# Fitting a helical minibinder to polynucleotide kinase

A phenylalanine sits on a loop of the target, polynucleotide kinase, its greasy ring flanked in sequence by an aspartate and an asparagine. Other loops and short stretches of helix complete a site that mixes hydrophobic and charged side chains. All structures and binding effects described here come from computation, not from experiment.

Target sequence: MREVYIFDIDGCVMSPIFPDFNNNESREKVVGDAVHNGNGIKLFPDFVKYYKKYCTQAESIFFITGRKRSEFGKLTNKHLLPLVNIKKFSVIYYPEAKPHKIRKYFNWKAKKIKAIIKSTTNKKDINIAKKVNYIFNIFDDLNDYFLKIRRYKDKQDVQIRLTLIEDENSWNQFLQ

Starting binder: SVRQTRSFLEFQFMRLEGSLYKAMRRASGGQRAEVRRDFRRARRALKREAAETMREARARARQ

Co-folded model of the target and the binder:
């Protein structure tokens, strides 16, 4: 049994980046600081513990995010830096040309996850006559698209675990 | 830059809408009206901040 892990970023493995409009600085500066600094926002500690405990044995690990690479690439590298030496991963960013519309985002994300499942399950070990069995572990705090994945699971005969992350305390359930 | 600021704000509006959809699925029929009122309030607040932020960003770009 081989396991694949798929994580959202904002709201899932760390607090989302939000500007704090309650200070006396200009609003443009507040947003600029949020985009470029992300200051003080770190991965949830219990998520990092989960990653160390379960993801070191993973077949592959993906972060799929609504962030666009041009605005958030460097910041995302900084945020995910603690994981680089534990187990390498891939980051899939929201396309530069796509608008931030929630239905387009959910459709895009579901499509990307299905593509990961399809490409992974189409690989075969040439030394084994049997199909390799995979478990896909998917974590997100915005779970509207989960229904699309559940319907896909029913058609593809693969094992998929869908977990809604409510807040950082959601990671504790896996560490007991 | 103006483009980066707009993109970031659009991302925030998208996340707010996603949170509404999640809250609506969890709400009982009697609670759905309150959820919609809270979302409209939050959306109006974000719209005000976004408009002012964009005005400042455009003004800075002209300097």
């Amino acid at each position: 049994m081989r396991e694949v892990y798929i994580f959202d970023i904002d709201g899932c493995v760390m607090s989302p980046i939000f500007p704090d409009f309650n200070n006396n600085e200009s609003r443009e500066k507040v947003v600029g600081d949020a985009v470029h600094n992300g200051n003080g926002i770190k991965l949830f500690p219990d998520f990092v513990k989960y990653y160390k405990k379960y993801c070191t044995q993973a077949e592959s690990i993906f972060f799929i995010t609504g962030r666009k690479r041009s605005e958030f690439g460097k910041l995302t590298n900084k945020h995910l830096l603690p994981l680089v030496n534990i187990k390498k991963f891939s980051v899939i960013y929201y396309p530069e040309a796509k608008p931030h519309k929630i239905r387009k985002y959910f459709n895009w994300k579901a499509k990307k996850i299905k593509a990961i499942i399809k490409s992974t399950t189409n690989k075969k070990d040439i030394n084994i006559a049997k199909k390799v069995n995979y478990i896909f572990n998917i974590f997100d705090d915005l779970n509207d698209y989960f229904l699309k994945i559940r319907r896909y699971k029913d058609k593809q005969d693969v094992q998929i675990r869908l977990t809604l992350i409510e807040d950082e305390n959601s990671w504790n359930q896996f560490l007991q | 830059s103006v483009r980066q600021t707009r993109s970031f704000l659009e991302f925030q509006f998208m996340r707010l809408e996603g949170s509404l959809y999640k809250a609506m699925r969890r709400a009982s029929g009697g609670q759905r009206a309150e959820v919609r009122r809270d979302f409209r309030r939050a959306r109006r607040a974000l719209k005000r901040e976004a408009a002012e932020t964009m005005r400042e960003a455009r003004a800075r770009a002209r300097q």

That ring is the target's Phe21. The 63-residue binder lays its first helix across the site, from the target's Val31 and Phe72, past His100 and Ile102, to Asp144 and Glu166. Its second helix meets the target's Phe21, Arg27 and Glu28. Each step mutates the parent, meaning the best binder so far, and is judged against it.

## The charged ends and the middle of the first helix

Step 1 combines R25E and E56R, and predicted affinity is lower. Binder Arg25 hydrogen-bonds to the target's Asn143 and forms a salt bridge with Asp144, whereas glutamate puts a like charge beside that aspartate. On the second helix, the new Arg56 trades contact with the target's Arg27 for a salt bridge to Glu28. Repulsion at position 25 is a plausible cause, though the two effects cannot be separated.

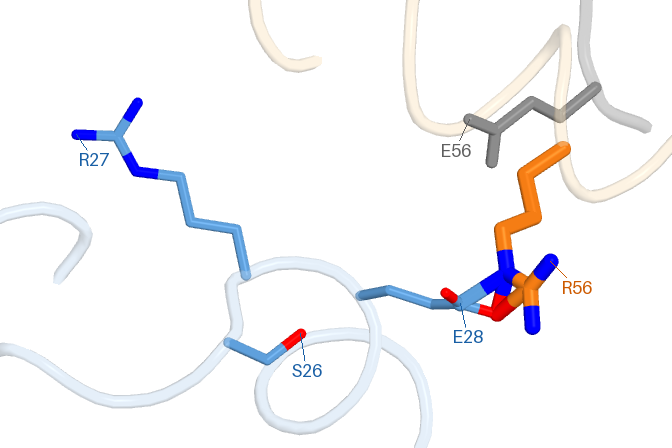
E56R near target Ser26, Arg27 and Glu28, with the old side chain gray, the new one orange and target residues blue. Only one of the repeated predictions is pictured each time, with dashes for its possible hydrogen bonds; the discussion ignores those that don't recur across predictions.

Step 2, M14A, is predicted to be strongly deleterious. Binder Met14 lies against the target's His100, Lys101, Ile102 and Tyr105, and with alanine there the complex cannot be modelled with confidence. A methyl group presumably leaves empty the space that the long, flexible methionine fills.

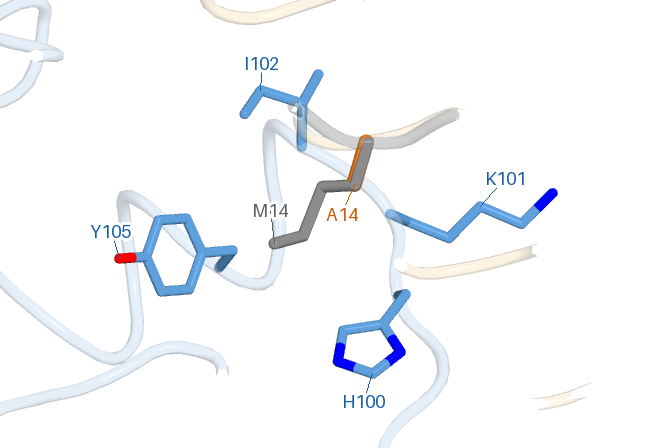
M14A laid onto the parent's pose, with target His100, Lys101, Ile102 and Tyr105.

In step 3, Y21R and T53V are together predicted to be neutral, so the parent stays. Like the tyrosine, binder Arg21 touches the target's Ile102 and Phe106. It adds a salt bridge to Asp144 but also approaches the positive Arg103, and these effects may cancel. Binder Val53 keeps the threonine's contacts with the target's Arg27 and Val31 and also reaches Phe21.

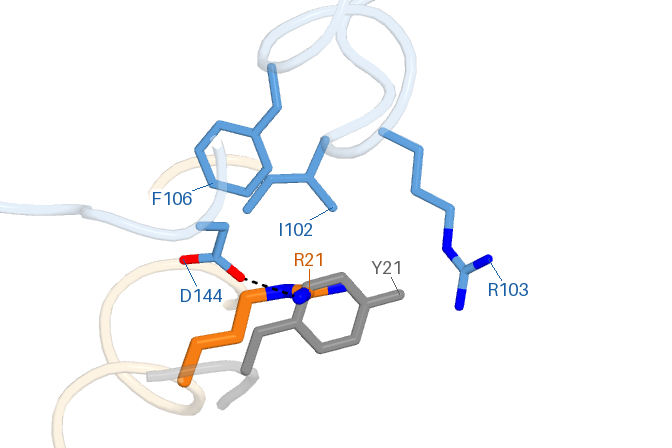
Y21R with target Ile102, Arg103, Phe106 and Asp144.

Step 4 introduces R15Q, which is predicted to be beneficial and gives a new parent. Binder Arg15 has a hydrogen bond to the backbone of the target's Asp10 and a salt bridge with Asp141. Glutamine gives up both and rests on the target's Phe18. The binder shifts, losing its contacts with the target's Glu71, while its Arg25 and Arg26 make new bonds to Glu166. The shorter, neutral side chain may let the helix settle better, so a salt bridge is not automatically worth keeping.

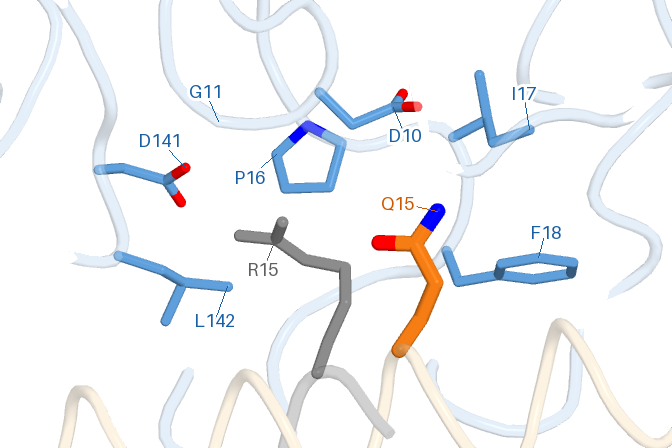
R15Q with target Asp10, Ile17, Phe18 and Asp141.

## The Phe21 loop and the surface around Ile102

Predicted affinity is much lower in step 5, with A23Y and F39E. In the parent, binder Ala23 and Phe39 both touch the target's Phe21, one from each helix. The variant has no reliable binding position. Tyrosine may be too large for the alanine's place, and glutamate is a poor partner for an aromatic face; either could be responsible.

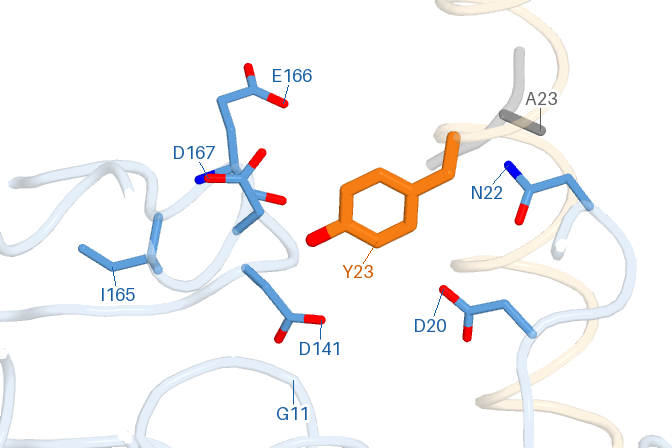
A23Y laid onto the parent's pose, with target Asp20, Asn22, Asp141 and Glu166.

Step 6 pairs E17K with G18D and is predicted to be highly deleterious. Binder Glu17 leans on the target's Ile102, while Gly18 only grazes Ile102 and Leu142. No dependable complex emerges. Aspartate may force bulk and charge into a tight hydrophobic gap, and lysine may be repelled by the target's nearby Arg103.

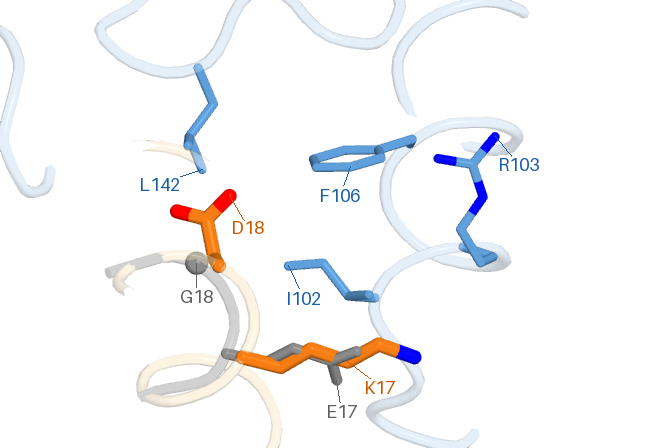
E17K and G18D laid onto the parent's pose, with target Ile102, Arg103, Phe106 and Leu142.

With Q4D and L16W, in step 7, predicted affinity is far lower. Binder Gln4 just brushes the target's Glu71, and Leu16 sits against its Phe21. The variant's placement is uncertain. Tryptophan could crowd the loop, or aspartate could repel the glutamate.

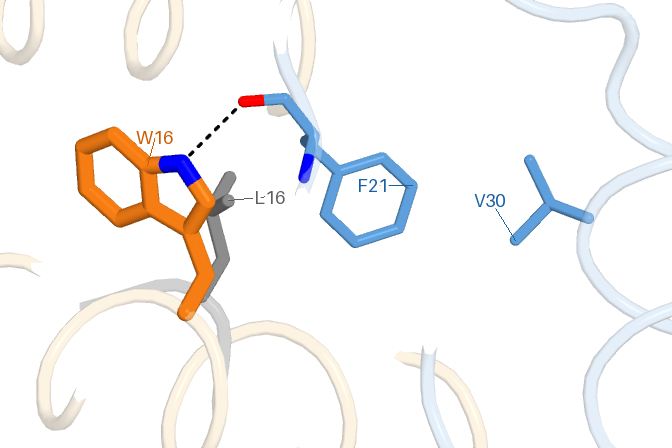
L16W with target Phe21 and Val30.

Step 8 makes S19N and F39E, a pair predicted to be severely deleterious. Binder Ser19 hydrogen-bonds to the target's Asp20 and, like Phe39, touches its Phe21. The modelling finds no convincing arrangement for the variant. Sharing F39E with step 5 casts suspicion on the glutamate, but it is never tested alone.

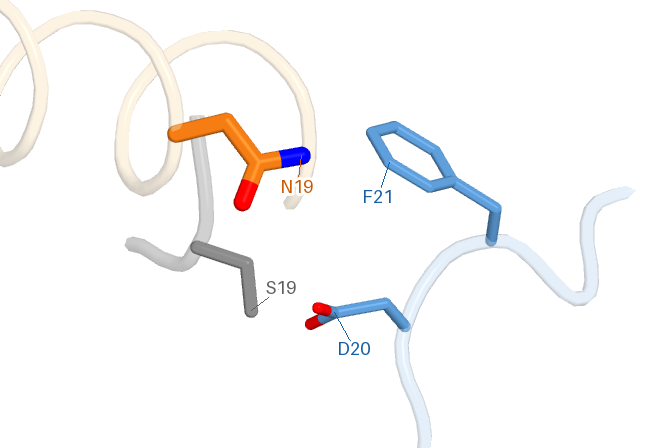
S19N with target Asp20 and Phe21.

M14Q and R26Y, in step 9, give much lower predicted affinity. Glutamine puts a polar amide where binder Met14 meets the target's Ile102 and Tyr105. Tyrosine removes the charge of binder Arg26, which bonds to both the side chain and backbone of the target's Glu166. The binder cannot be placed confidently. This fits the need for a hydrophobic residue suggested by M14A, although R26Y may contribute.

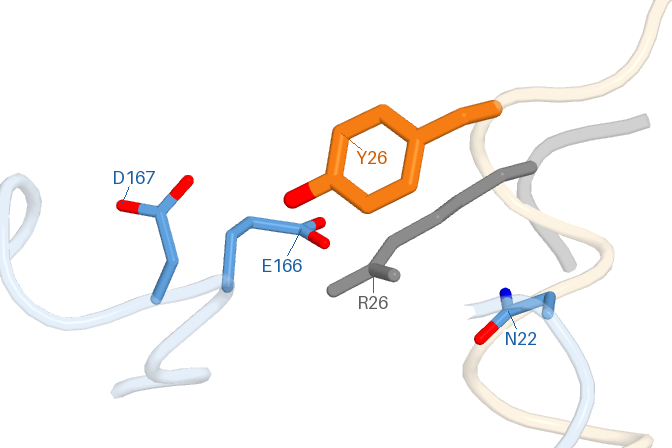
R26Y laid onto the parent's pose, with target Asn22, Glu166 and Asp167.

Step 10 brings Y21I and F39Y; predicted affinity is higher, and both are carried forward. Binder Tyr21 touches the target's Ile102, Phe106 and Asp144, whereas isoleucine nestles against Phe106 and Leu142. Binder Tyr39 keeps an aromatic ring on the target's Phe21. Farther away, binder Ser7 gains hydrogen bonds to the target's Lys68 and His100. A compact, branched side chain may suit the hydrophobic surface at position 21, but the credit belongs to the pair.

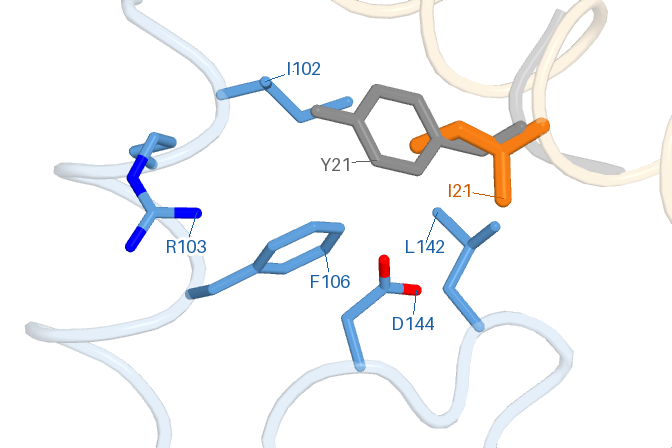
Y21I with target Ile102, Phe106, Leu142 and Asp144.

## The rim of the interface and His100

Step 11, R6Q with R40E, is predicted to be neutral, and neither mutation is adopted here. Neither binder position has a lasting contact with the target, before or after. The new hydrogen bonds of binder Ser7 disappear, which suggests they matter little.

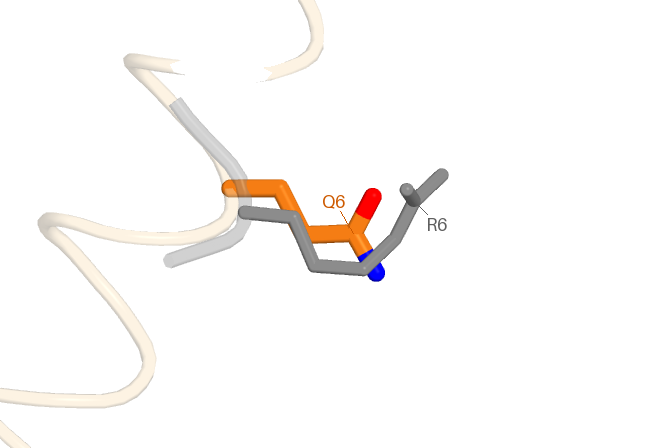
R6Q, with no target residue close enough to be drawn.

In step 12, R6Q with E10A is predicted to be beneficial, and this variant becomes the parent. Binder Gln6 remains away from the target. Binder Glu10 hardly reaches the target's Pro99 and His100, but alanine sits directly against His100. Binder Phe8 and Gln12 pick up the target's Pro19, and Gln12 hydrogen-bonds to the backbone of Ile17. Given step 11, the small, helix-favoring alanine is the likelier contributor, perhaps by allowing a closer fit.

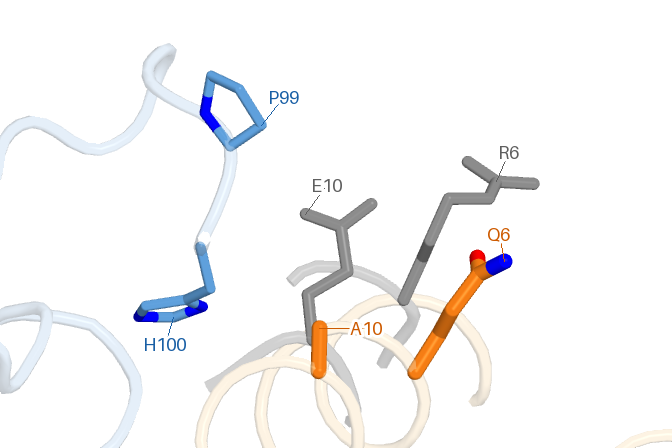
E10A and R6Q with target Pro99 and His100.

## The acidic edge and the aromatic contacts

Step 13 tries I21M and R60Y, and predicted affinity is sharply lower. Binder Met21 keeps the isoleucine's contact with the target's Phe106, but exchanges Leu142 and Asp144 for Ile102. Binder Arg60 forms a salt bridge with the target's Glu28, while tyrosine there finds no stable partner. Binder Phe8 also loses the target's Pro19 and Val31. Changes at both ends may unsettle the fit, and neither mutation can be singled out.

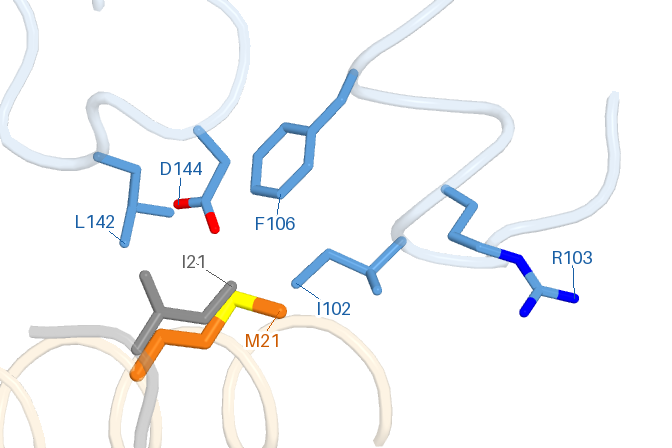
I21M with target Ile102, Phe106, Leu142 and Asp144.

F11R and R25L, in step 14, are predicted to be strongly deleterious. Binder Phe11 lies among the target's Gly66, Arg67, Phe72 and His100, where arginine would replace a ring with a positive charge near Arg67. Leucine strips the charge from binder Arg25, which now pairs with the target's Glu166. No trustworthy model of the complex results.

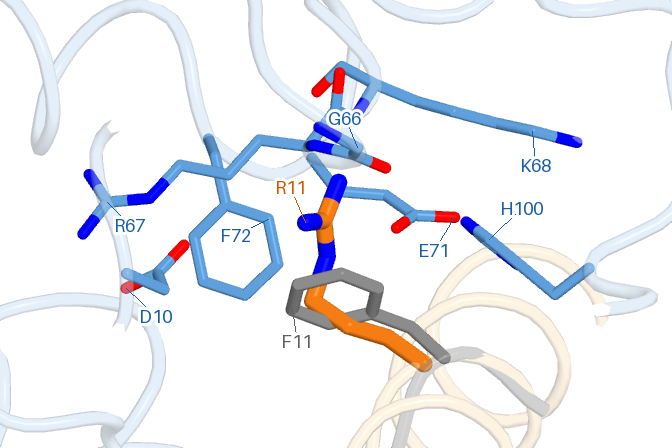
F11R laid onto the parent's pose, with target Gly66, Arg67, Phe72 and His100.

Step 15 tests R25L alone, and predicted affinity is again far lower. Besides its salt bridge, binder Arg25 hydrogen-bonds to the backbone of the target's Asp141 and lies against Leu164. Leucine can supply only the hydrophobic contact, and the binding position becomes uncertain. Together with step 1, this suggests that the acidic edge needs a positive hydrogen-bond donor. Since R25L is enough to account for step 14, the effect of F11R remains unknown.

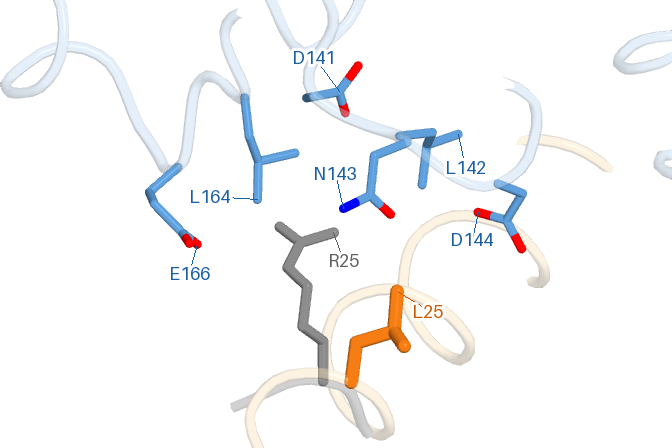
R25L laid onto the parent's pose, with target Asp141, Asp144, Leu164 and Glu166.

Step 16, Q12L plus T53S, is predicted to be deleterious. Binder Gln12 bonds to the backbone of the target's Ile17 and touches Phe18 and Pro19; leucine retains only Phe18. Binder Thr53 skims the target's Phe21, Arg27 and Val31, and serine makes no consistent contact. The binder shifts, and its Gln15 also loses a hydrogen bond to the Ile17 backbone. The glutamines probably help align the helix with this loop, though T53S may share the cost.

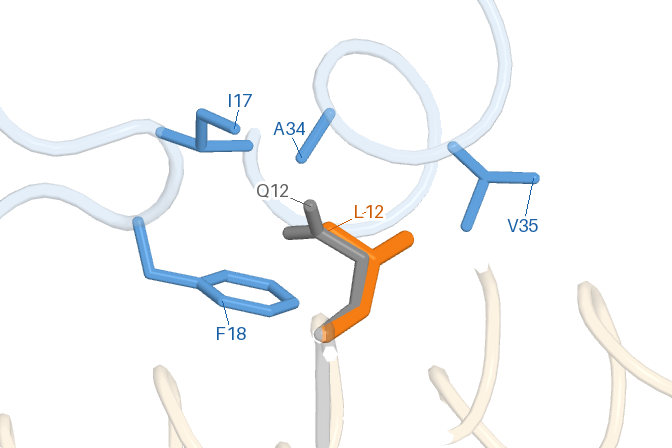
Q12L with target Ile17, Phe18, Ala34 and Val35, the parent laid onto the new pose.

For F8S, in step 17, predicted affinity is much lower. Binder Phe8 fills a hydrophobic patch formed by the target's Pro19, Val31, Ala34, Val35 and Phe72. Small, polar serine cannot cover that surface, which probably explains why no credible complex is found.

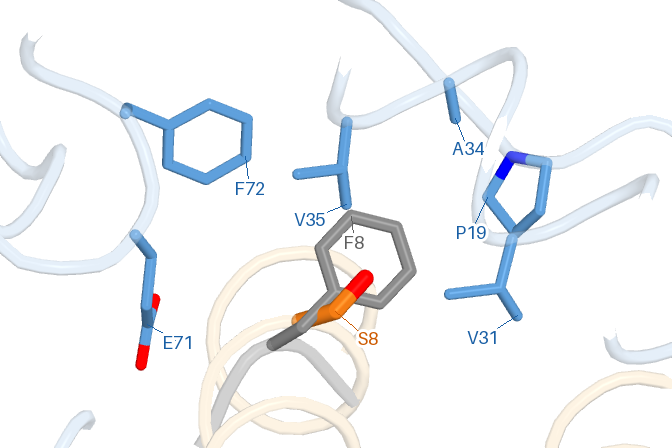
F8S laid onto the parent's pose, with target Pro19, Val31, Ala34, Val35 and Phe72.

## The second helix at Arg27

Step 18, E56P, is predicted to be very deleterious. In this parent, binder Glu56 forms a salt bridge with the target's Arg27. Proline loses that contact, and binder Phe8 and Gln12 both lose the target's Pro19. Proline lacks the backbone hydrogen that a helix needs, so distortion may matter as much as the missing charge.

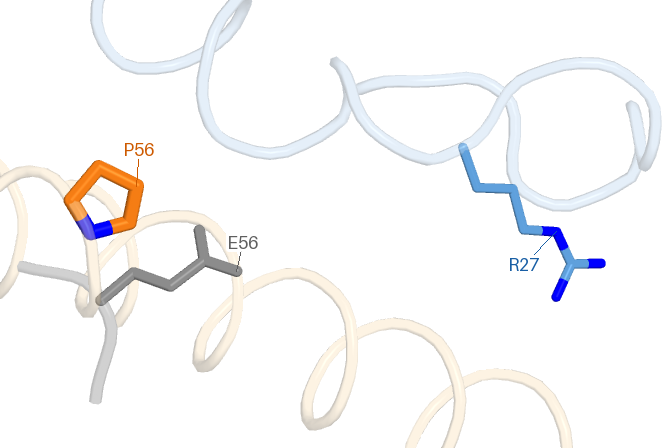
E56P with target Arg27.

## What the interface asks of a binder

The best design comes from step 12 and carries R6Q, E10A, R15Q, Y21I and F39Y. Its interface is modelled with confidence, and its predicted affinity is far higher than that of the starting binder.

Final binder: SVRQTQSFLAFQFMQLEGSLIKAMRRASGGQRAEVRRDYRRARRALKREAAETMREARARARQ

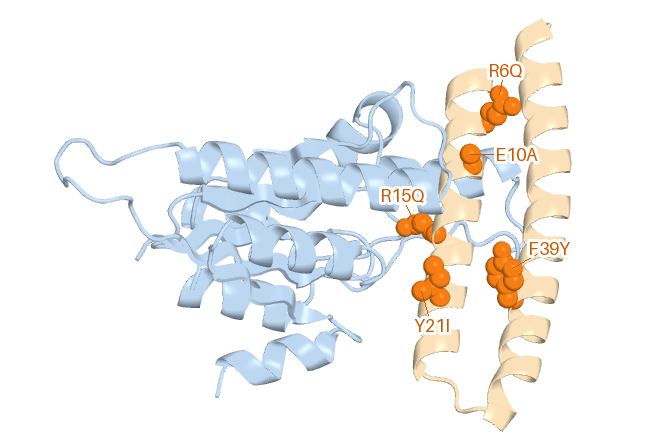
The final complex, with the target pale blue, the binder pale orange and side chains that differ from the start as orange spheres.

The predictions favor a first helix held by a large hydrophobic ring at position 8, a long nonpolar side chain at 14, and arginine at 25 facing the target's Asp141 and Glu166. Single mutations support each of these. They also favor glutamine over arginine at 15, beside the target's Ile17 and Phe18.

With less certainty, because the evidence comes from paired mutations, they favor alanine at binder position 10, glutamine at 12, isoleucine at 21 and an aromatic ring at 39. Binder Phe11 is well embedded but untested alone. At the edges, the modelled charges are complementary: binder Arg26 and Arg60 meet the target's Glu166 and Glu28, while binder Glu49 and Glu56 meet its Arg27.

The predictions argue against shrinking binder positions 8 or 14, removing the positive charge at 25, or putting proline at 56. More tentatively, they discourage added bulk or negative charge at position 18 and around the target's Phe21.